Binder design against a cupin type-2 domain-containing protein

The target is the cupin type-2 domain-containing protein from Constantimarinum furrinae.

Target sequence: MFEIKNTIKNTECIGLTMVKLTQEKKYEILLIVLEKGQSFPPHSSLRNTLLIMLEGNVKFNINSERYTLGKNQIFEFPAKINHDVLANGNSKFLIIR

Starting minibinder: MNKEKMDKLLAYALSGGPEKDIVEIKAKDNIIKIRYRDEDDGSYTVYTFTFTDDTVTVTVTKE

Predicted complex (target, then binder):
């Protein structure tokens, strides 16, 4: 049975929310939702990661460099490198890794 | 309040390293909720972490 999922649309920007949208053998897709002013604390991923901005605006910090990411932008970063994210406004993005 | 410990829990849960199938994380104020899917029966278990100045309280709920 095929179903339409409205998870991205229906996840409200309250605090920090992660929802695993899918898990496959070789990858997972996570939805990250941040309330304005909320941060994603310093952390690293065990896998190389693709970030796709869906809504809003975030400051992404990695290797002492700051990147401003907005709707429809894509950012890739390597495994095992610490990074953090600050939401300048209510924001939603995907993590594919 | 206990931001350092909260940040460490979130960093661990978000890294992709935990062996459990974490399907949802919700964090706001001093509370972190982590939902994982139990492989035995497909049900969900929710760990609710409430952080105070010196302690963390953990509540476990089966859904």
């Amino acid at each position: 049975m095929f179903e339409i999922k409205n998870t991205i649309k229906n996840t409200e920007c309250i605090g920090l929310t992660m929802v695993k949208l899918t898990q496959e053998k070789k990858y997972e897709i996570l939805l990250i939702v941040l309330e304005k002013g909320q941060s994603f604390p310093p952390h690293s991923s065990l896998r190389n990661t693709l970030l796709i901005m869906l809504e809003g605006n975030v400051k992404f910090n990695i290797n002492s460099e700051r990147y401003t990411l907005g709707k429809n932008q894509i950012f890739e970063f390597p495994a095992k490198i610490n990074h953090d994210v600050l939401a300048n406004g209510n924001s939603k993005f995907l993590i594919i890794r | 309040m206990n931001k350092e410990k909260m940040d460490k829990l979130l960093a661990y849960a978000l890294s992709g390293g935990p062996e459990k199938d974490i399907v949802e994380i919700k964090a706001k104020d001093n509370i972190i909720k982590i939902r994982y899917r139990d492989e035995d029966d497909g049900s969900y278990t929710v760990y609710t972490f409430t952080f105070t100045d010196d302690t963390v309280t953990v509540t476990v709920t089966k859904e």

All structures and binding outcomes here are computed predictions, with no experiment behind them.

1. Is it an upgrade to change binder alanine 11 to serine, leucine 14 to lysine, glycine 17 to serine and isoleucine 25 to alanine? Result: No, a large predicted downgrade, so the starting design remains the parent. In the parent, Ala11 rests against target His43, Leu14 against Met18 and Phe40, and Ile25 against Met18. The variant cannot be placed reliably on the target. Losing nonpolar cover over Met18 is a plausible cause, though no single edit can be blamed.

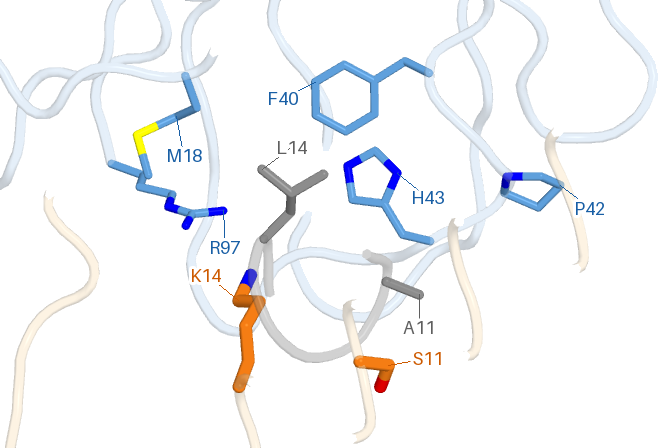
Leucine 14 to lysine and alanine 11 to serine, overlaid on the parent's pose near target Met18, Phe40 and His43, with old side chains gray, new ones orange and target residues blue. These views use one predicted model apiece and draw its polar contacts as dashes; the text follows the consensus of the predictions, so the two can differ.

2. What does binder leucine 10 to asparagine do to affinity? Result: It sharply reduces predicted affinity. Leu10, on the binder's helix, lies against target Pro41, and with asparagine no dependable complex emerges. The two side chains are similar in size, which suggests that this spot needs leucine's nonpolar character.

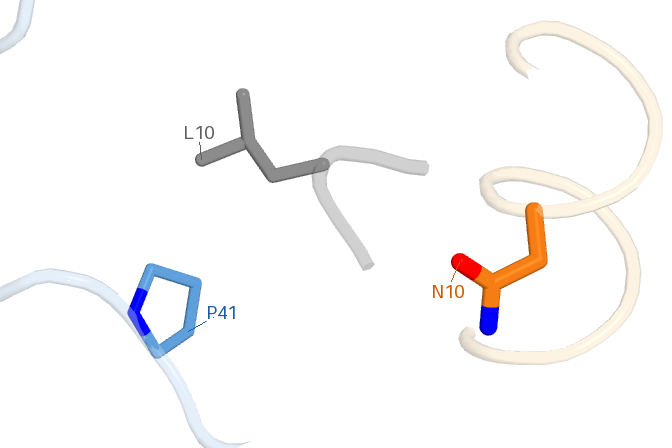
Leucine 10 to asparagine, overlaid on the parent's pose beside target Pro41.

3. Is the variant with binder alanine 27 to tryptophan going to bind worse? Result: No, it is predicted to bind about equally, and the parent stays. This position on the binder's first strand keeps its backbone hydrogen bond with target Leu16, and the new ring meets Leu16 and Pro41. Meanwhile, binder Ile22 loses its hydrogen bond to target Lys20, and binder Lys28 leaves target Gly15, perhaps offsetting the gain.

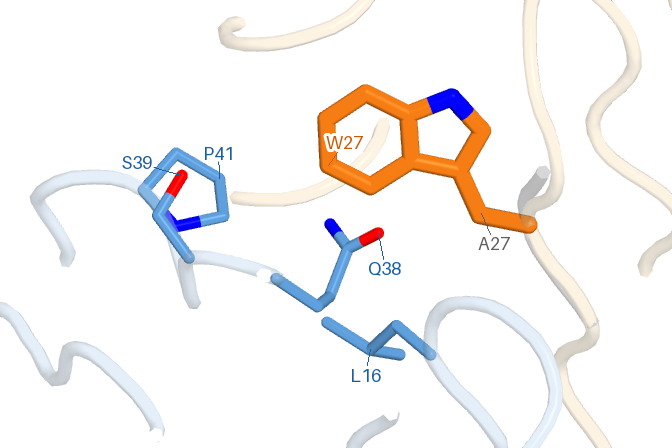
Alanine 27 to tryptophan, with target Leu16, Gln38, Ser39 and Pro41.

4. Does changing binder leucine 10 to tyrosine, leucine 14 to isoleucine, alanine 27 to glutamine and lysine 28 to tyrosine bring stronger binding than the parent's? Result: No, predicted binding weakens. Tyr10 trades target Pro41 for Leu16 and Phe40, Ile14 adds target His43, and Gln27 keeps the backbone bond. Tyr28 gives up lysine's salt bridge with target Glu35 and its contact with target Ile14 and Gly15. The losses at 10 and 28 may outweigh the gains, but this variant cannot separate them.

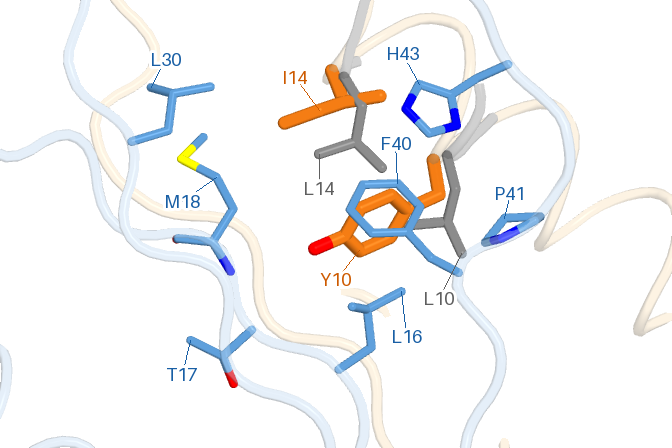
Leucine 14 to isoleucine and leucine 10 to tyrosine, with target Leu16, Met18, Phe40, Pro41 and His43.

5. With isoleucine 22 to leucine, does the binder become less sticky toward the target? Result: No, it is modelled as about equally sticky, and the edit is not kept. This loop residue bonds to target Lys20 through its backbone, which either isomer can supply. Binder Lys20 gains contacts with target Lys20 and Gln23, while binder Asp21 loses its salt bridge to target Lys20 and binder Ala11 leaves target His43.

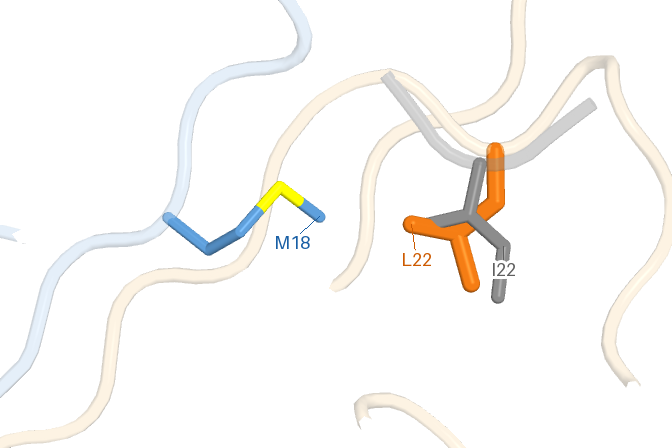
Isoleucine 22 to leucine, beside target Met18.

6. What does binder leucine 14 to isoleucine do to binding on its own? Result: It strengthens predicted binding, and this variant becomes the parent. Ile14 retains the contacts with target Met18 and Phe40 and the backbone hydrogen bond to Arg97, and it also reaches His43. Branching closer to the backbone apparently fits this largely nonpolar patch better. The same edit appears in variant 4, where its companions evidently mask the benefit.

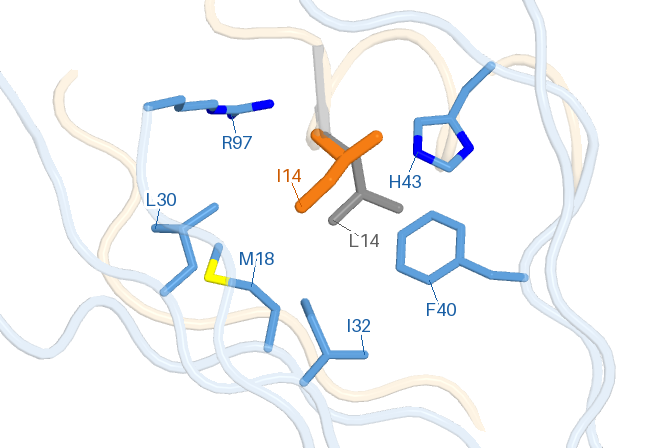
Leucine 14 to isoleucine, among target Met18, Leu30, Ile32, Phe40, His43 and Arg97.

7. Is it an upgrade to change binder serine 15 to glutamate, glycine 17 to serine, tyrosine 44 to isoleucine and threonine 55 to aspartate? Result: Yes, a predicted upgrade, and all four edits pass into the new parent. On the helix, Glu15 exchanges a backbone bond with target Leu46 for contact with His43 and a hydrogen bond to the Ser44 backbone. Where glycine only grazes target Leu46, Ser17 hydrogen bonds to target Lys20 and Glu28. Binder Pro18 settles against target Glu28 and Arg97, although the binder's Ala11 contact and Asp21 salt bridge disappear. Strand positions 44 and 55 make no lasting target contact before or after, so the helix edits are the likelier contributors.

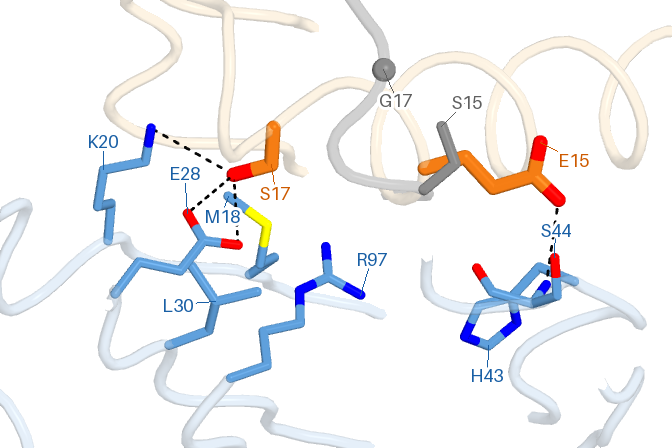
Serine 15 to glutamate and glycine 17 to serine, with target Lys20, Glu28, His43 and Ser44.

8. What does binder glutamate 24 to methionine do to affinity? Result: It leaves predicted affinity about where it is, and the parent stays. Glu24, on the first strand, only brushes target Thr17, Met18 and Val19. Methionine leans on Val19, but that extra nonpolar contact seems to be worth little.

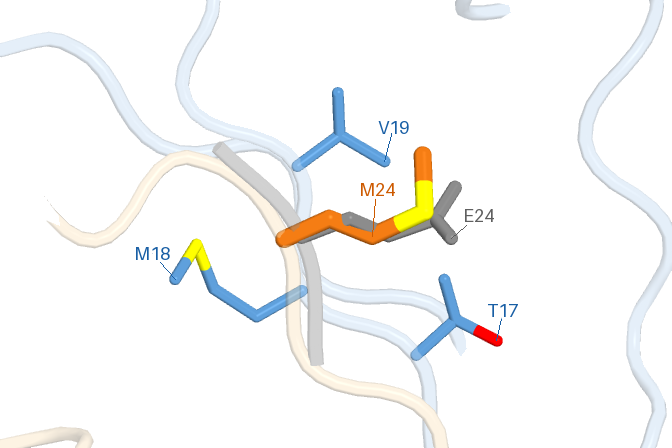
Glutamate 24 to methionine, with target Thr17, Met18 and Val19.

9. Is the variant with binder glutamate 15 to leucine going to bind worse? Result: Yes, worse binding is predicted. Leucine touches target Leu46 instead of His43, and its side chain cannot accept the hydrogen bond from the target's Ser44 backbone. Binder Ala11 regains His43, apparently without making up the difference. A polar side chain seems better suited to this target loop.

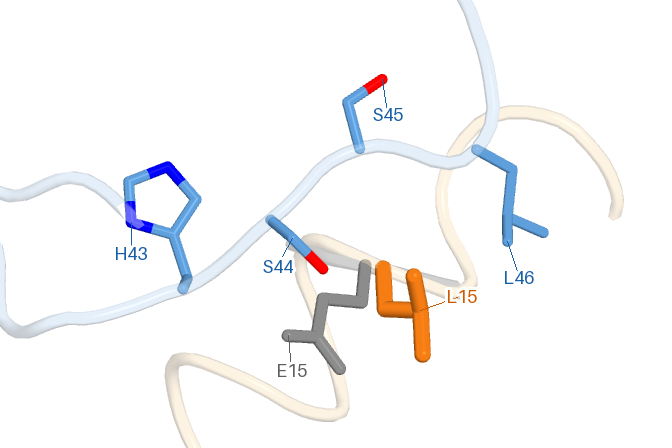
Glutamate 15 to leucine, with target His43, Ser44, Ser45 and Leu46.

10. Does binder proline 18 to lysine bring stronger binding than the parent's? Result: No, modelled binding weakens. At the end of the helix, Pro18 nestles against target Glu28, Arg47 and Arg97. Lysine loses Arg97 and puts a positive charge near Arg47, which probably repels it. Binder Ile14 and Glu15 also lose target His43, and Glu15 its bond to Ser44, although binder Ser17 gains contacts.

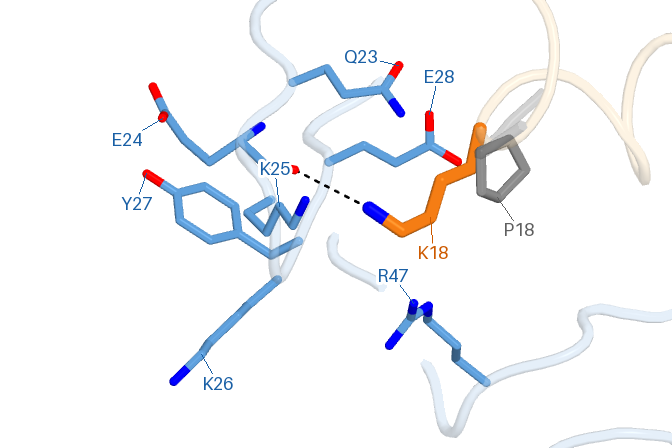
Proline 18 to lysine, with target Gln23, Glu28 and Arg47.

11. With glutamate 24 to asparagine, does the binder become less sticky? Result: No, it is predicted to be about as sticky, and Glu24 stays. Like methionine, asparagine turns a glancing touch into contact with target Val19. Charged, nonpolar and neutral polar side chains fare alike here, suggesting that the target asks little of this position.

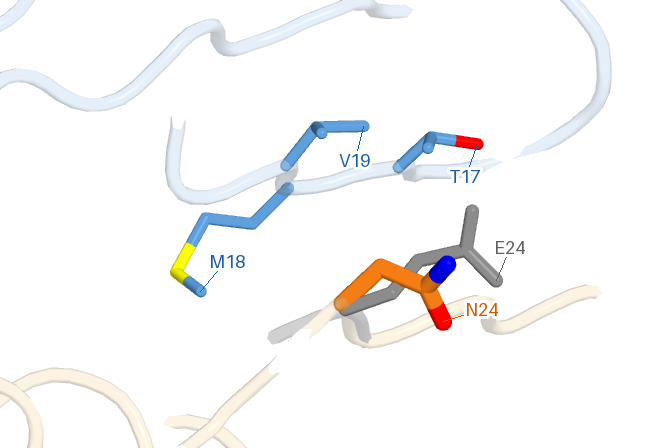
Glutamate 24 to asparagine, with target Thr17, Met18 and Val19.

12. What does binder proline 18 to leucine do to binding? Result: It weakens predicted binding. Leucine keeps target Glu28 and reaches Gln23, but leaves both Arg47 and Arg97. Binder Ser17 gains a hydrogen bond to target Arg97, while it and binder Lys20 each lose one to target Lys20. Since uncharged leucine also does worse, repulsion cannot be the whole story at 18. Proline's compact, rigid ring probably helps seat this end of the helix.

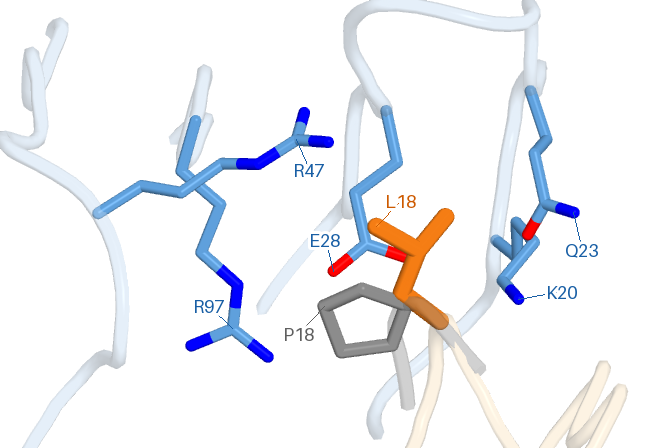
Proline 18 to leucine, with target Lys20, Gln23, Glu28, Arg47 and Arg97.

13. Is it an upgrade to change binder leucine 10 to histidine, glutamate 15 to arginine, glutamate 24 to lysine and lysine 28 to methionine? Result: No, a steep predicted downgrade. There is no trustworthy bound arrangement to inspect. The edits replace the leucine lying on target Leu16 and Pro41, reverse the charges at 15 and 24, and remove the charge paired with target Glu35. Variant 2 makes position 10 a suspect, though the others may contribute.

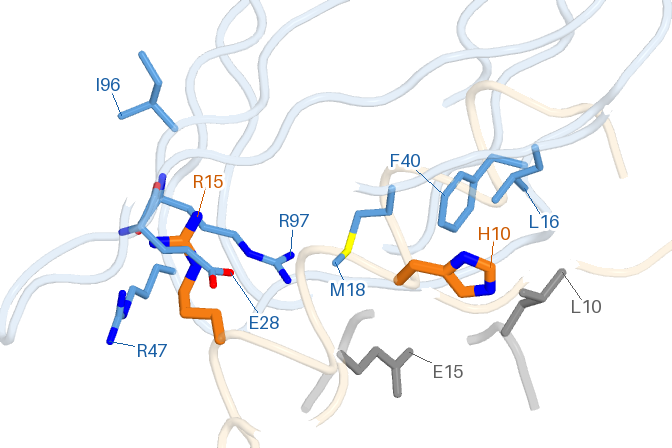
Leucine 10 to histidine and glutamate 15 to arginine, overlaid on the parent's pose near target Leu16, Phe40, Arg47 and Arg97.

14. What does binder aspartate 53 to glycine do to affinity? Result: It leaves computed affinity essentially alone, and the edit is dropped. Neither residue holds a contact with the target from this loop, which presumably explains why removing the side chain and its charge matters so little.

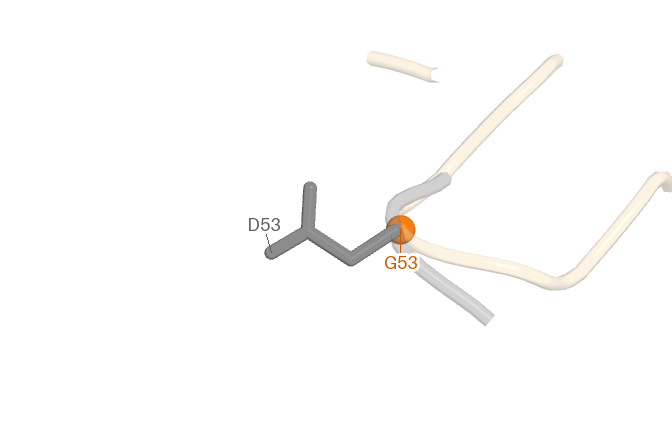
Aspartate 53 to glycine, with no target residue near enough to show.

15. Is the variant with binder isoleucine 14 to aspartate going to bind worse? Result: Yes, it is expected to bind worse. In this parent, Ile14 fits against target Met18, Leu30, Phe40 and His43. Aspartate retains only Phe40 of these, while keeping the backbone bond to target Arg97 and adding a salt bridge to it. Binder Glu15 and Pro18 lose contacts too. The new charge pair apparently cannot repay the lost nonpolar packing.

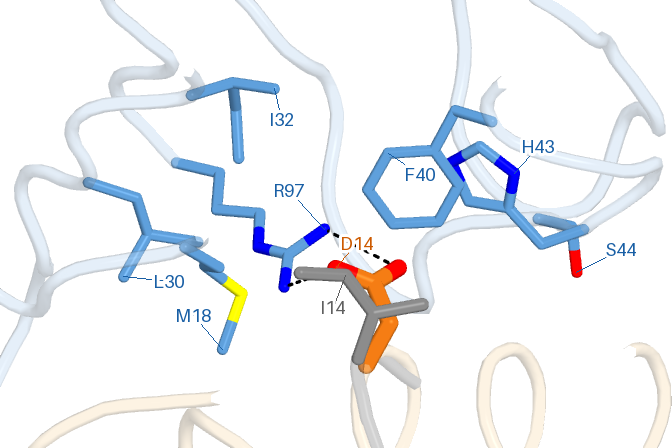
Isoleucine 14 to aspartate, among target Met18, Leu30, Phe40, His43 and Arg97.

16. Does changing binder isoleucine 14 to lysine, glutamate 24 to asparagine, isoleucine 25 to alanine and lysine 28 to isoleucine bring stronger binding than the parent's? Result: No, predicted binding weakens greatly. The variant finds no convincing position on the target. Asn24 is tolerated alone, so suspicion falls on the other edits, which replace two side chains covering target Met18 and the partner of target Glu35. Variant 1 shares Lys14 and Ala25 and fares similarly, but neither variant separates the two.

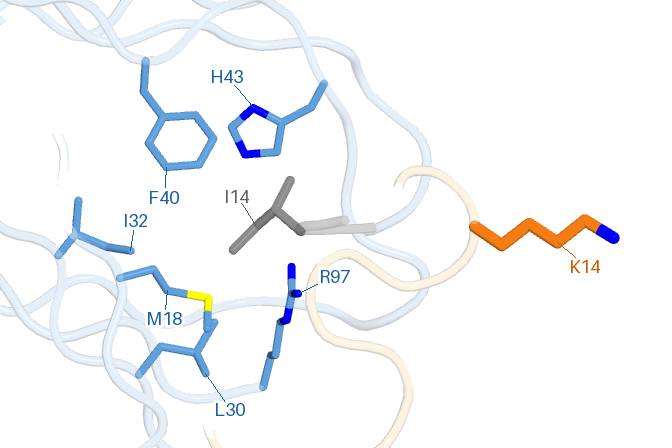
Isoleucine 14 to lysine, overlaid on the parent's pose among target Met18, Leu30, Phe40 and Arg97.

17. With glutamate 15 to lysine, serine 17 to isoleucine, isoleucine 22 to tyrosine and valine 23 to tryptophan, does the binder become less sticky? Result: Yes, far less sticky in the prediction. Lys15 abandons target His43 and Ser44 and merely skims Arg97, while Ile17 loses the hydrogen bonds to target Lys20 and Glu28. Binder Pro18 also comes away from Glu28 and Arg97. Tyr22 loses only faint contacts, and Trp23 preserves the strand's backbone bond with target Lys20. The damage therefore seems centred on the end of the helix, whichever edits cause it.

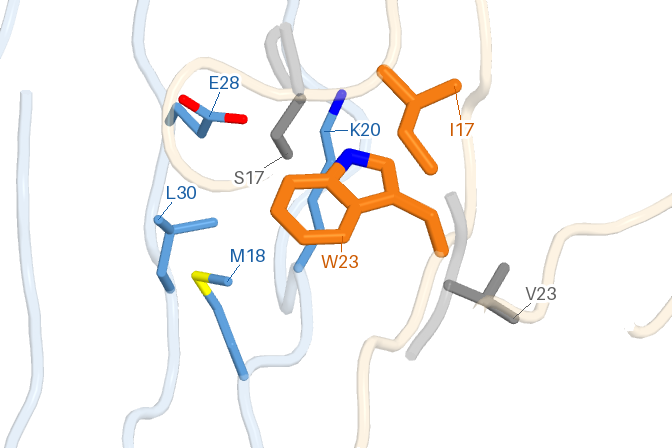
Serine 17 to isoleucine and valine 23 to tryptophan, with the parent overlaid on the variant's pose near target Met18, Lys20, Glu28 and Leu30.

18. What does binder phenylalanine 49 to tyrosine do to binding? Result: Nothing notable; predicted binding holds steady, and the parent stays. Neither ring, on the third strand, has a lasting target contact. Elsewhere, binder Glu15 loses target His43 and Ser44, and binder Ser17 its backbone bond to target Lys20, while the binder's Ala11 contact and Asp21 salt bridge return. The contacts do not explain this indirect shift, but it suggests that Glu15's particular interactions can be traded for others.

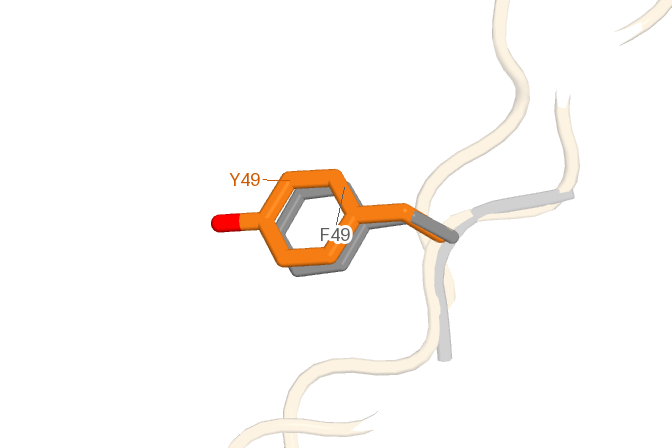
Phenylalanine 49 to tyrosine, with no target residue near enough to show.

The best design overall is variant 7, which is predicted to bind better than the start and has a confidently modelled interface. It carries leucine 14 to isoleucine, serine 15 to glutamate, glycine 17 to serine, tyrosine 44 to isoleucine and threonine 55 to aspartate.

Final sequence: MNKEKMDKLLAYAIEGSPEKDIVEIKAKDNIIKIRYRDEDDGSITVYTFTFTDDDVTVTVTKE

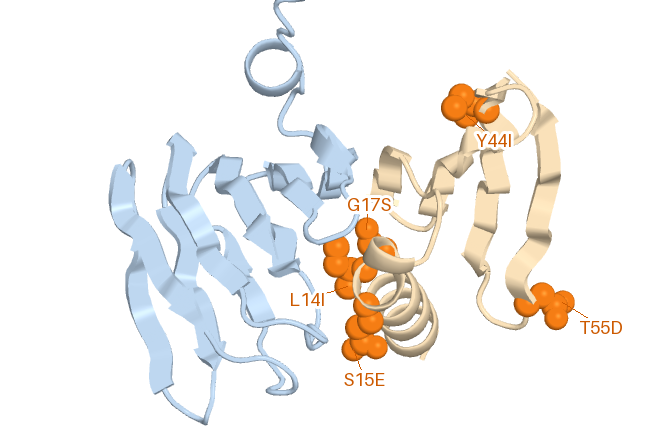
The whole final complex, with the target pale blue, the binder pale orange and the side chains that differ from the start as orange spheres.

So what does this target want from a binder? The predictions favor a helix with two nonpolar anchors: leucine at 10 against target Leu16 and Pro41, and isoleucine at 14 against target Met18, Leu30, Phe40 and His43. Toward the helix end they favor glutamate over leucine at 15, near target His43 and Ser44, and proline at 18, against target Glu28, Arg47 and Arg97. Serine at 17 supplies hydrogen bonds to target Lys20 and Glu28, though it is never tested alone.

Beside the helix, binder Val23, Ile25 and Ala27 pair backbone to backbone with target Lys20, Met18 and Leu16. The favored designs also keep Ile25's side chain on target Met18 and Lys28's charge beside target Glu35, although the evidence for both comes from combined edits. The single edits at binder positions 22, 24, 27, 49 and 53 change little.

The predictions argue against asparagine at 10, a charge at 14, and lysine or leucine at 18. Positive side chains at 15 appear only in combinations that fare very poorly. Even a new salt bridge looks like a poor exchange when it costs the nonpolar fit at the centre of this site.